# Side-chain replacements in a nanobody against a muconolactone isomerase domain protein

The nanobody in this study covered a mixed surface on a muconolactone isomerase domain-containing protein from Bacteroidota: one face of a helix, the loop after it and a stretch of β-strand. Every structure and outcome described here came from computation, and none was measured.

Target sequence: MSEFLLNSELLDAKGKDFMQLVSNQRTYIDEMIMDGKVTSYAISIDRTKLWAVIVAQSESDAVNIIANFPIIDYMQFELHELLFHNSAQDLVSHISLN

Starting nanobody: EVQLVESGGGLVQPGGSLRLSCAASGVTSSNYRQGWFRQAPGKGREFVATHVATDRVDRTNYADSVKGRFTISRDNAGNSVYLQMNSLRAEDTAVYYCLFEEFLLGGTTREKTYWGQGTQVTVSS

Here is the predicted structure of the unmutated complex.
């Protein structure tokens, strides 16, 4: 398993069509978090940027997760494979017996 | 390098039809997004229609304002994309931009996004 940083710009993210997809996007991301496929997810306050960390076997698997985003049509993105990723959620997920 | 050439814009009466074409050259990816955005005077660029293709995704999406009237299509190689616009309305008046985005796979996935120069569509009596 590898971790991939999703760095993206959102287009037309204040329009009616985009706003109608927000609930679907939230549901999809919640499912991916529950499945361990997304470990971080953030959108900028002005809704011009979206960031995430994707857990996948390969770049291709990561692209397929992103391609299924309800809001994919409003995104331009880059992926970067990560050497490591630490977050506050790591403490909950990595609280383990040594 | 990918280059995009749009054509097919023009002046048309309400209720009329136009077909936009976008020819892409230099395309090498099998993982991509193609489609159309538009920009009316004084407004931002808005989503119209796209096709997303990967090894597991094959999906076409439309903005609600054009659904049922516009149809995106492409040739088998994915090098050209078309927008069939039927039942045109004054609100469809805009510059239409072709979009092509390569999902590059090969160590680091990096989206490459290319825009055409735009083609004017004017719907007026």
């Amino acid at each position: 398993m590898s971790e991939f940083l999703l760095n993206s710009e959102l287009l037309d993210a204040k329009g009616k069509d985009f706003m109608q997809l927000v609930s679907n996007q939230r549901t999809y991301i919640d499912e991916m978090i529950m499945d361990g496929k997304v470990t971080s997810y953030a959108i900028s306050i002005d809704r011009t940027k979206l960031w995430a960390v994707i857990v996948a076997q390969s770049e291709s698997d990561a692209v397929n997760i992103i391609a299924n985003f309800p809001i994919i049509d409003y995104m331009q993105f880059e992926l970067h494979e990560l050497l490591f990723h630490n977050s506050a959620q790591d403490l909950v997920s990595h609280i383990s017996l040594n | 390098e990918v280059q995009l050439v749009e054509s097919g814009g023009g002046l048309v009466q309400p209720g009329g039809s136009l077909r936009l074409s976008c020819a892409a050259s230099g395309v090498t990816s099998s993982n991509y997004r193609q489609g159309w955005f538009r920009q009316a005077p004084g407004k931002g660029r808005e989503f119209v229609a796209t096709h997303v293709a990967t090894d597991r995704v094959d999906r076409t999406n439309y903005a609600d304002s054009v659904k049922g009237r516009f149809t995106i299509s492409r040739d088998n190689a994915g090098n050209s994309v078309y927008l069939q616009m039927n039942s045109l309305r004054a609100e469809d008046t805009a510059v239409y931009y072709c979009l092509f985005e390569e999902f590059l796979l090969g160590g680091t996935t990096r989206e490459k996004t290319y825009w055409g120069q735009g083609t004017q569509v004017t719907v007026s009596s």

Residues are numbered sequentially along each chain, without an antibody numbering scheme. At the start, the nanobody's CDR2 lay against the target helix around Asn64 and Ala67. CDR1 and part of the framework met the target loop around Asp73, while CDR3 reached from the target's Glu59 to the strand bearing Phe77. Each round made one or two replacements in the nanobody and compared the result with the parent sequence, the best design up to that point.

## Round 1: Arg33Tyr

Replacing Arg33 in CDR1 with tyrosine lowered predicted affinity, and the parent sequence was kept. The arginine had hydrogen-bonded to the target backbone at Ile72, Asp73 and Met75, whereas the variant could not be placed reliably on the target. Arginine can donate hydrogen bonds to several carbonyls at once, which a lone tyrosine hydroxyl probably could not match.

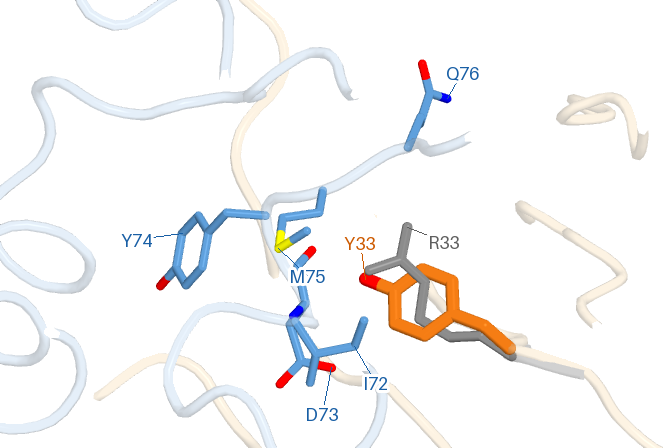
Arg33Tyr laid onto the parent's pose near target Ile72, Asp73 and Met75, with the old side chain gray, the new one orange and target residues blue. In every panel, a dashed line is a polar contact in that particular model; the text goes by what most predictions agree on, which may be fewer bonds.

## Round 2: Arg56Ala and Glu111Thr

With Arg56Ala in CDR2 and Glu111Thr in CDR3, predicted affinity was far higher, and both were carried forward. Alanine gave up a salt bridge to the target's Asp61 but still touched its Asn64. Threonine, like the glutamate before it, lay against target Phe77 and hydrogen-bonded to its backbone. Removing a negative charge near the target's acidic Glu78 may have helped, but the contacts showed no clear gain, and neither replacement could be credited alone.

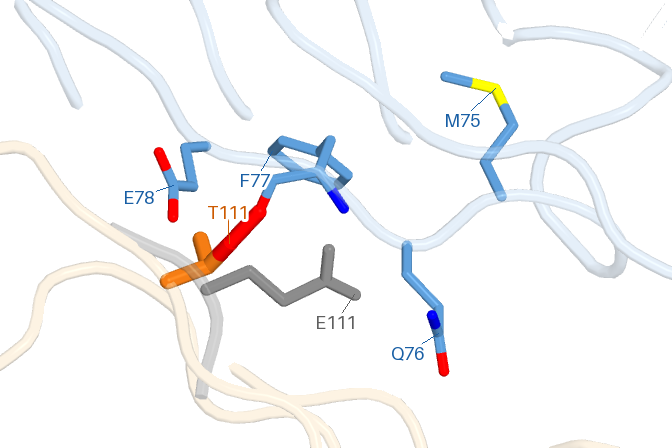
Glu111Thr beside target Met75, Gln76, Phe77 and Glu78.

## Round 3: Thr54Tyr and Phe103Ile

Predicted affinity fell far below that of the parent sequence when Thr54Tyr in CDR2 was combined with Phe103Ile in CDR3. Thr54 had hydrogen-bonded to target Asn64, and Phe103 had rested against target Val63 and Phe77. The rejected variant had no dependable binding position. A bulky ring may have crowded the helix, or isoleucine may have covered the hydrophobic patch poorly.

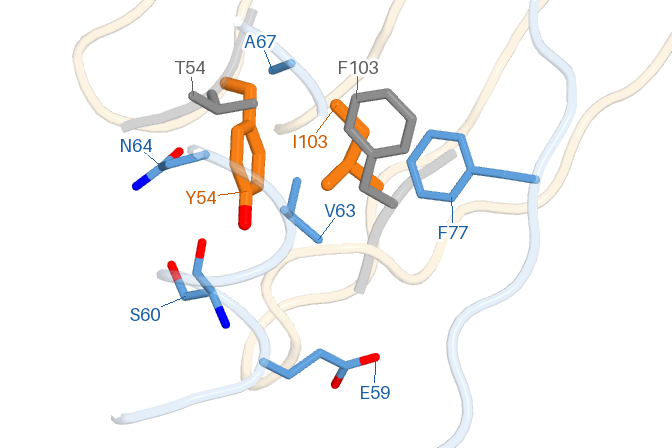
Thr54Tyr and Phe103Ile laid onto the parent's pose near target Val63, Asn64 and Phe77.

## Round 4: Arg33Tyr and Ala56Gly

Arg33Tyr, now paired with Ala56Gly, gave much lower predicted affinity and was set aside. The model again failed to settle on a complex. Tyrosine removed the arginine's bonds to the target backbone at Asp73 and Met75, and glycine removed the methyl group that had touched target Asn64. Given round 1, the tyrosine was the likelier cause, although glycine may also have loosened CDR2.

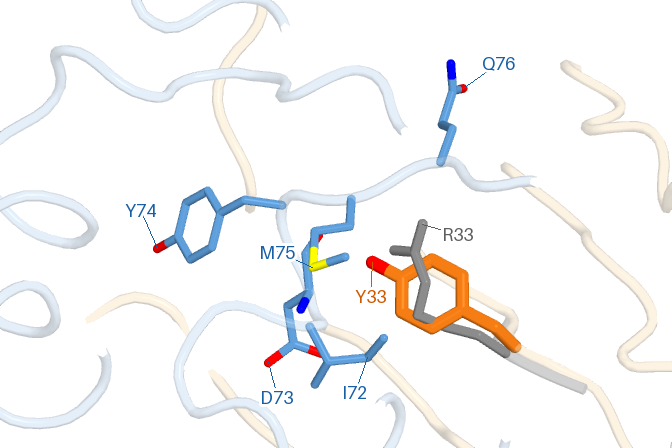
Arg33Tyr laid onto the parent's pose beside the target segment from Ile72 to Gln76.

## Round 5: Arg33Ala

Arg33Ala alone made predicted affinity far lower, so arginine stayed. No convincing complex emerged, even though alanine is too small to cause much crowding. This suggested that the trouble with tyrosine went beyond bulk, and that the target loop needed the reach and hydrogen-bond donors of arginine.

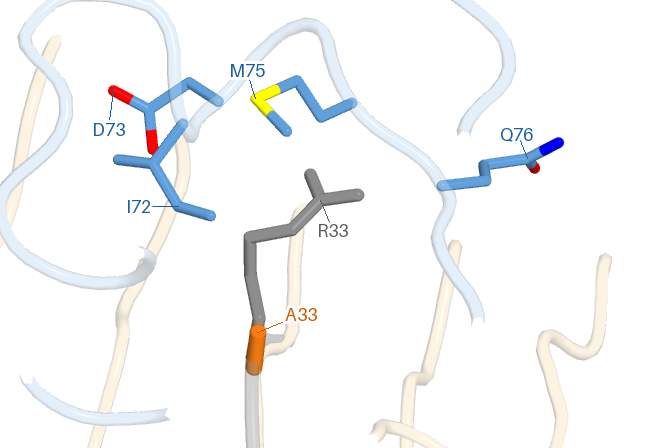
Arg33Ala laid onto the parent's pose near target Ile72, Asp73, Met75 and Gln76.

## Round 6: Leu104Val

Shortening Leu104 in CDR3 to valine raised predicted affinity, giving a new parent sequence. Leucine had touched target Glu59, Ser60 and Val63, while valine made no lasting contact. Instead, the nanobody's Leu105 reached target Ser60, and its Val52 and Val57 met target Ala67 and Asn68, respectively. The smaller side chain may have let the loops settle differently against the helix. The gain came even though Arg33 lost its hydrogen bonds to the target backbone.

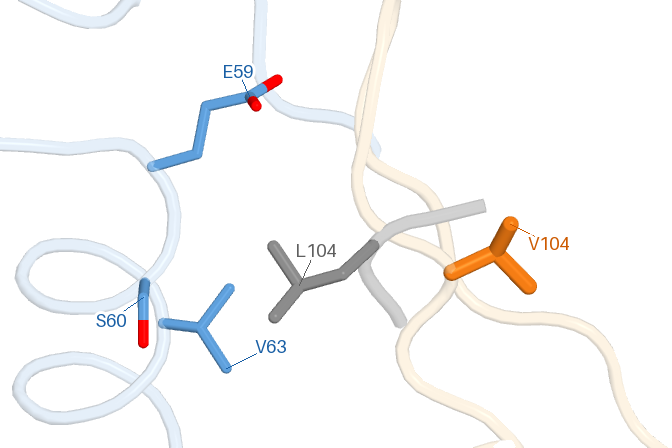
Leu104Val near target Glu59, Ser60 and Val63.

## Round 7: Leu105Phe

Predicted affinity was higher with Leu105Phe in CDR3, and it joined the parent sequence. Leucine had touched only Ser60 on the target, whereas phenylalanine spread across Glu59, Ser60 and Val63, the patch that position 104 had vacated. A broad ring probably suited this spot because it could cover both the valine and the nonpolar parts of its polar neighbours.

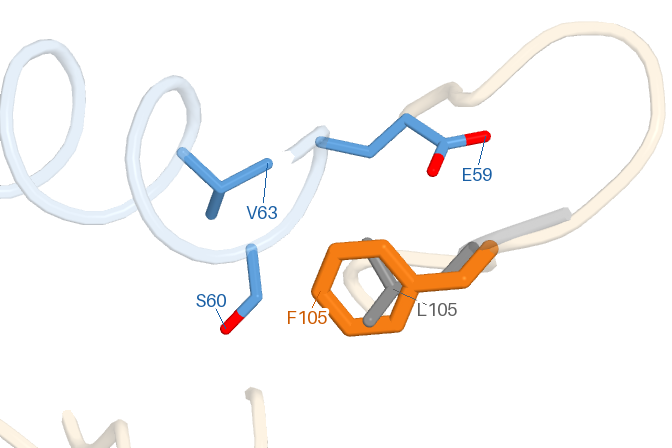
Leu105Phe beside target Glu59, Ser60 and Val63.

## Round 8: Val52Leu

Val52Leu in CDR2 sent predicted affinity sharply lower and was discarded. Valine had only grazed target Ala67 and Ile72. Leucine pressed against Ala67, and the nanobody's Arg33 regained its backbone hydrogen bonds, but Arg33 also lost a salt bridge to target Asp73. The nanobody's Asp55 and Val57 both let go of target Asn64, suggesting that the longer side chain had pushed CDR2 out of place.

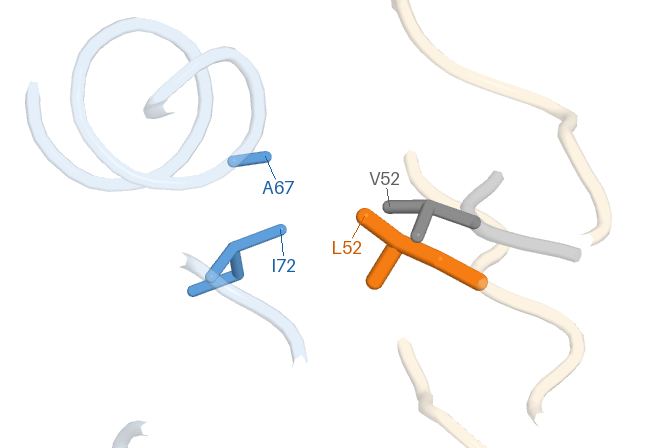
Val52Leu near target Ala67 and Ile72.

## Round 9: Asn31Phe and Glu101Val

Asn31Phe in CDR1 and Glu101Val in CDR3 together produced higher predicted affinity, and both entered the parent sequence. Asn31 had made no consistent contact, but phenylalanine reached target Ser60 and Val63. Glu101 had brushed target Met75 and Gln76, and valine stayed clear. The nanobody's Arg33 also touched target Ile72 and recovered its backbone bonds to Asp73 and Met75. Added aromatic cover and the removal of an acid near an acidic surface were both plausible causes, and they were not tested separately.

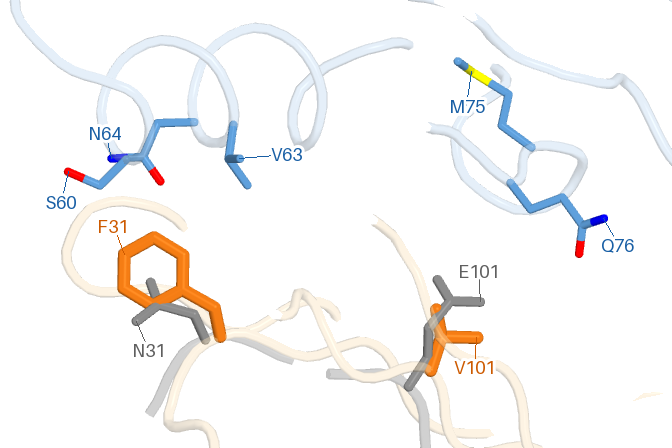
Asn31Phe and Glu101Val with target Ser60, Val63, Met75 and Gln76.

## Round 10: Thr54Ser and Thr108Arg

Combining Thr54Ser in CDR2 with Thr108Arg in CDR3 left predicted affinity much lower, and neither was kept. Serine preserved the hydrogen bond to target Asn64. Arginine lost the contact that threonine had made with target Glu78, despite carrying the opposite charge to that glutamate. The nanobody's Phe31 shifted from target Ser60 toward Ala67 and Phe77, and its Arg33 lost the salt bridge to target Asp73. Either replacement could have caused this rearrangement.

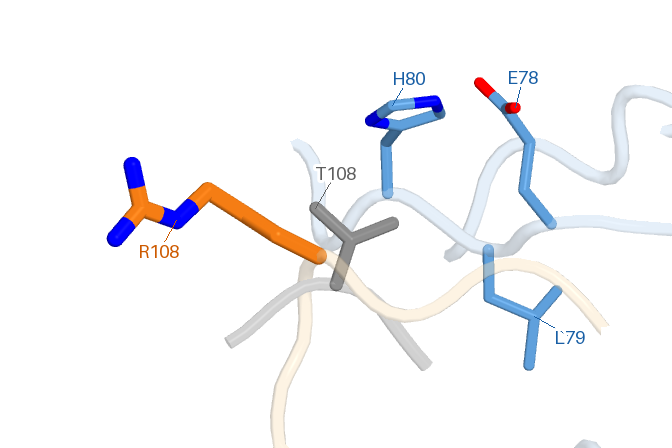
Thr108Arg near target Glu78, Leu79 and His80.

## Round 11: Asp55Ile and Phe103Lys

Predicted affinity was far lower for Asp55Ile in CDR2 with Phe103Lys in CDR3, so the parent sequence stood. The variant had no trustworthy placement on the target. Isoleucine could not supply the aspartate's hydrogen bond to target Asn64, and lysine put a charge where a ring had met target Val63 and Phe77. Both were plausible mismatches, and their shares of the loss remained unknown.

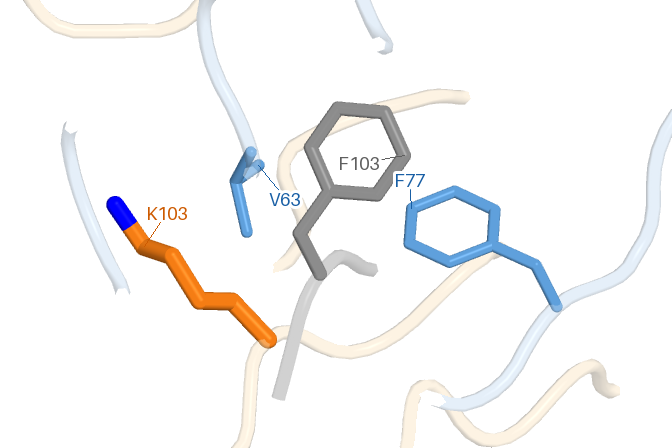
Phe103Lys with target Val63 and Phe77.

## Round 12: Thr111Val

Thr111Val in CDR3 brought a steep drop in predicted affinity and was rejected. Valine has nearly the shape of threonine. It kept the main-chain hydrogen bond and the side-chain contact with target Phe77, and it also touched target Gln76. Without a hydroxyl, however, it lost the side-chain hydrogen bond to the Phe77 backbone. That bond probably helped anchor CDR3, although the nanobody's Arg33 and Arg45 lost contacts as well.

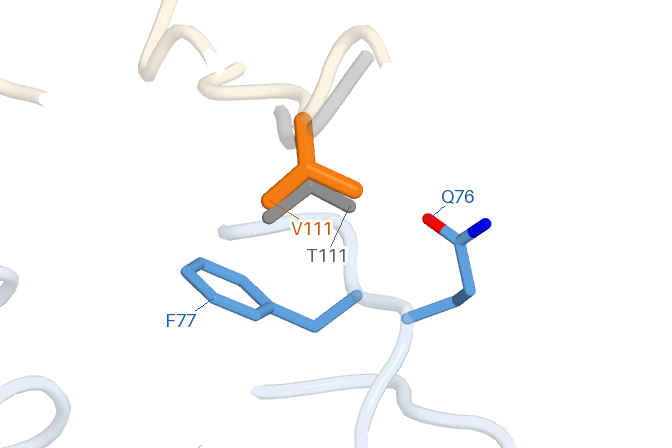
Thr111Val beside target Gln76 and Phe77.

## Round 13: Thr108Pro and Thr111Tyr

The CDR3 pair Thr108Pro and Thr111Tyr was far lower in predicted affinity and went no further. Proline left target Glu78 and only skimmed His80. Tyrosine still touched target Phe77 but lost both the main-chain and side-chain hydrogen bonds to it, and the nanobody's Phe31 came away from the helix. This fitted a need for a compact polar residue at 111, though proline may also have distorted the loop.

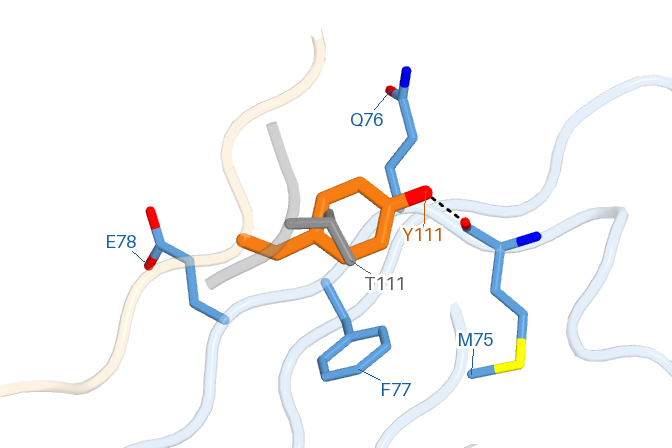
Thr111Tyr beside target Met75, Gln76, Phe77 and Glu78.

## Round 14: Phe103Tyr and Arg110Gly

Predicted affinity was lower after Phe103Tyr and Arg110Gly in CDR3, and the parent sequence was retained. Tyrosine kept the ring contacts with target Val63 and Phe77, while glycine gave up most of the arginine's contact with target Glu78. The loss could have reflected that missing side chain, a floppier loop or the cost of burying the tyrosine hydroxyl.

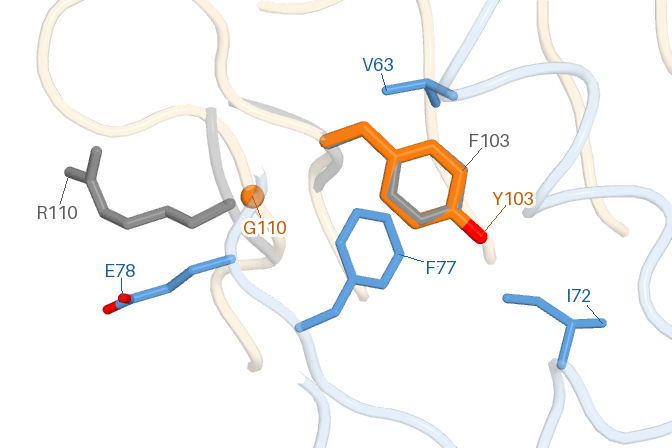
Phe103Tyr and Arg110Gly with target Val63, Ile72, Phe77 and Glu78.

## Round 15: Ala56Ser

Ala56Ser in CDR2 left predicted affinity essentially unchanged, so alanine remained. Serine formed a hydrogen bond to target Asn64, which alanine had by now been touching only lightly. An exposed hydrogen bond often just replaces one with water, which may explain why it brought no benefit.

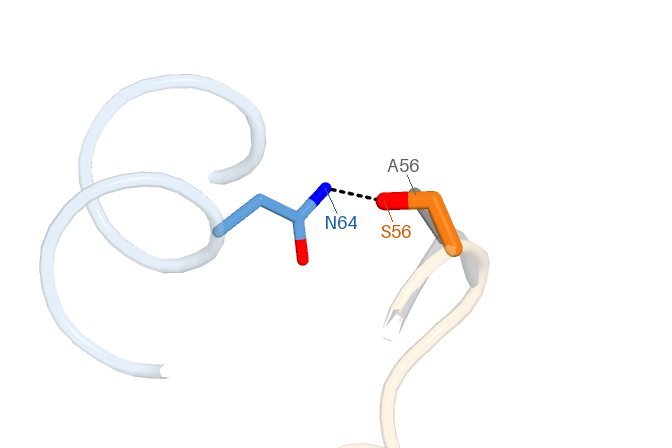
Ala56Ser beside target Asn64.

## Round 16: Thr54Asn

With Thr54Asn in CDR2, predicted affinity was much lower, and threonine was kept. Asparagine still hydrogen-bonded to target Asn64, so the local contacts did not explain the loss. Farther away, the nanobody's Phe31 left target Ser60 and Val63, and its Arg33 left target Ile72. Threonine's small, branched shape may have helped position the loops, an idea consistent with the tyrosine and serine variants.

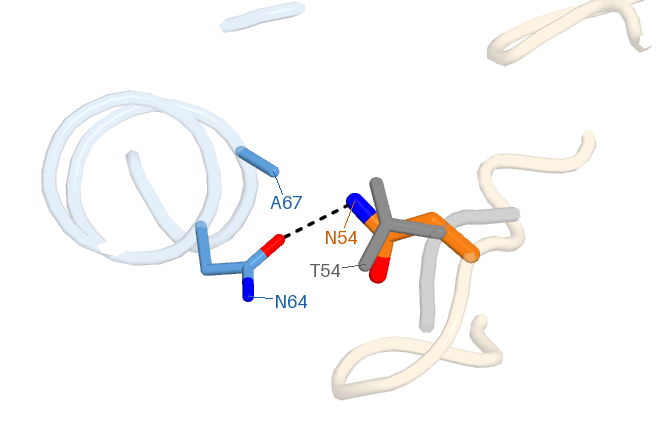
Thr54Asn near target Asn64 and Ala67.

## Round 17: Phe31Ile and Arg33Ile

The CDR1 replacements Phe31Ile and Arg33Ile yielded far lower predicted affinity and were not adopted. Ile31 no longer reached target Ser60 or Val63. Ile33 made only glancing contact with target Ile72 and Asp73, without the salt bridge or backbone hydrogen bonds. The result agreed with the earlier losses at position 33, though it could not isolate either replacement.

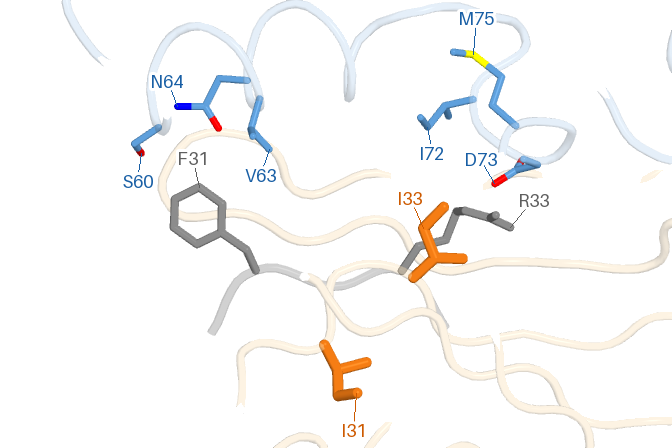
Phe31Ile and Arg33Ile with target Ser60, Val63, Ile72, Asp73 and Met75.

## The resulting nanobody

The best design was the parent sequence established in round 9, carrying Asn31Phe, Arg56Ala, Glu101Val, Leu104Val, Leu105Phe and Glu111Thr. Its predicted affinity was far higher than that of the starting nanobody, and its interface was modelled with confidence.

Final nanobody: EVQLVESGGGLVQPGGSLRLSCAASGVTSSFYRQGWFRQAPGKGREFVATHVATDAVDRTNYADSVKGRFTISRDNAGNSVYLQMNSLRAEDTAVYYCLFVEFVFGGTTRTKTYWGQGTQVTVSS

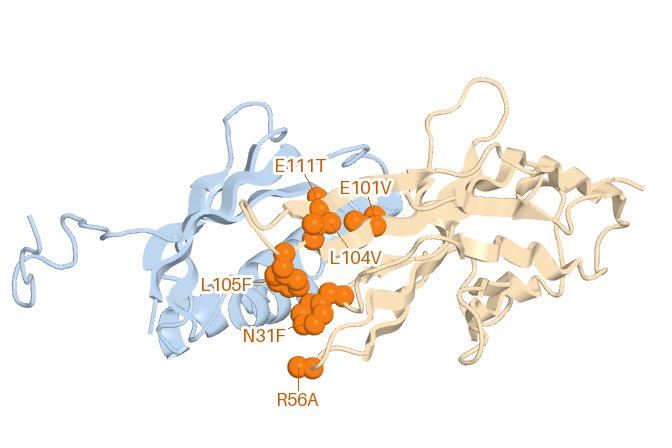
The whole final complex, with the target pale blue, the nanobody pale orange and side chains that differ from the start shown as orange spheres.

## What the predictions favored on this target

The predictions favored aromatic cover over the target helix around Ser60 and Val63, supplied by the nanobody's Phe31, Phe103 and Phe105, with the smaller valine at 104. Of the three rings, only Phe105 was tested alone.

At the target loop around Asp73, they favored Arg33, which offered both a positive charge and donors for the backbone. Every variant without it had lower predicted affinity. The nanobody's Phe47, Thr50 and Asn61 also met this loop but were never varied.

Along the target strand, the preferred residue at 111 was threonine, with its hydroxyl bonded to the Phe77 backbone. The nanobody's Thr109 paired with target Leu79, and its Thr108 and Arg110 lay against target Glu78.

Near target Asn64 and Ala67, the predictions favored a compact CDR2, with Val52, the hydrogen-bonding Thr54 and Asp55, and alanine or serine at 56. The changes to avoid were lengthening residue 52, exchanging Thr54 even for another hydrogen-bonding residue, removing Arg33 and giving up the hydroxyl at 111. Added contacts did not raise predicted affinity when these anchors were disturbed.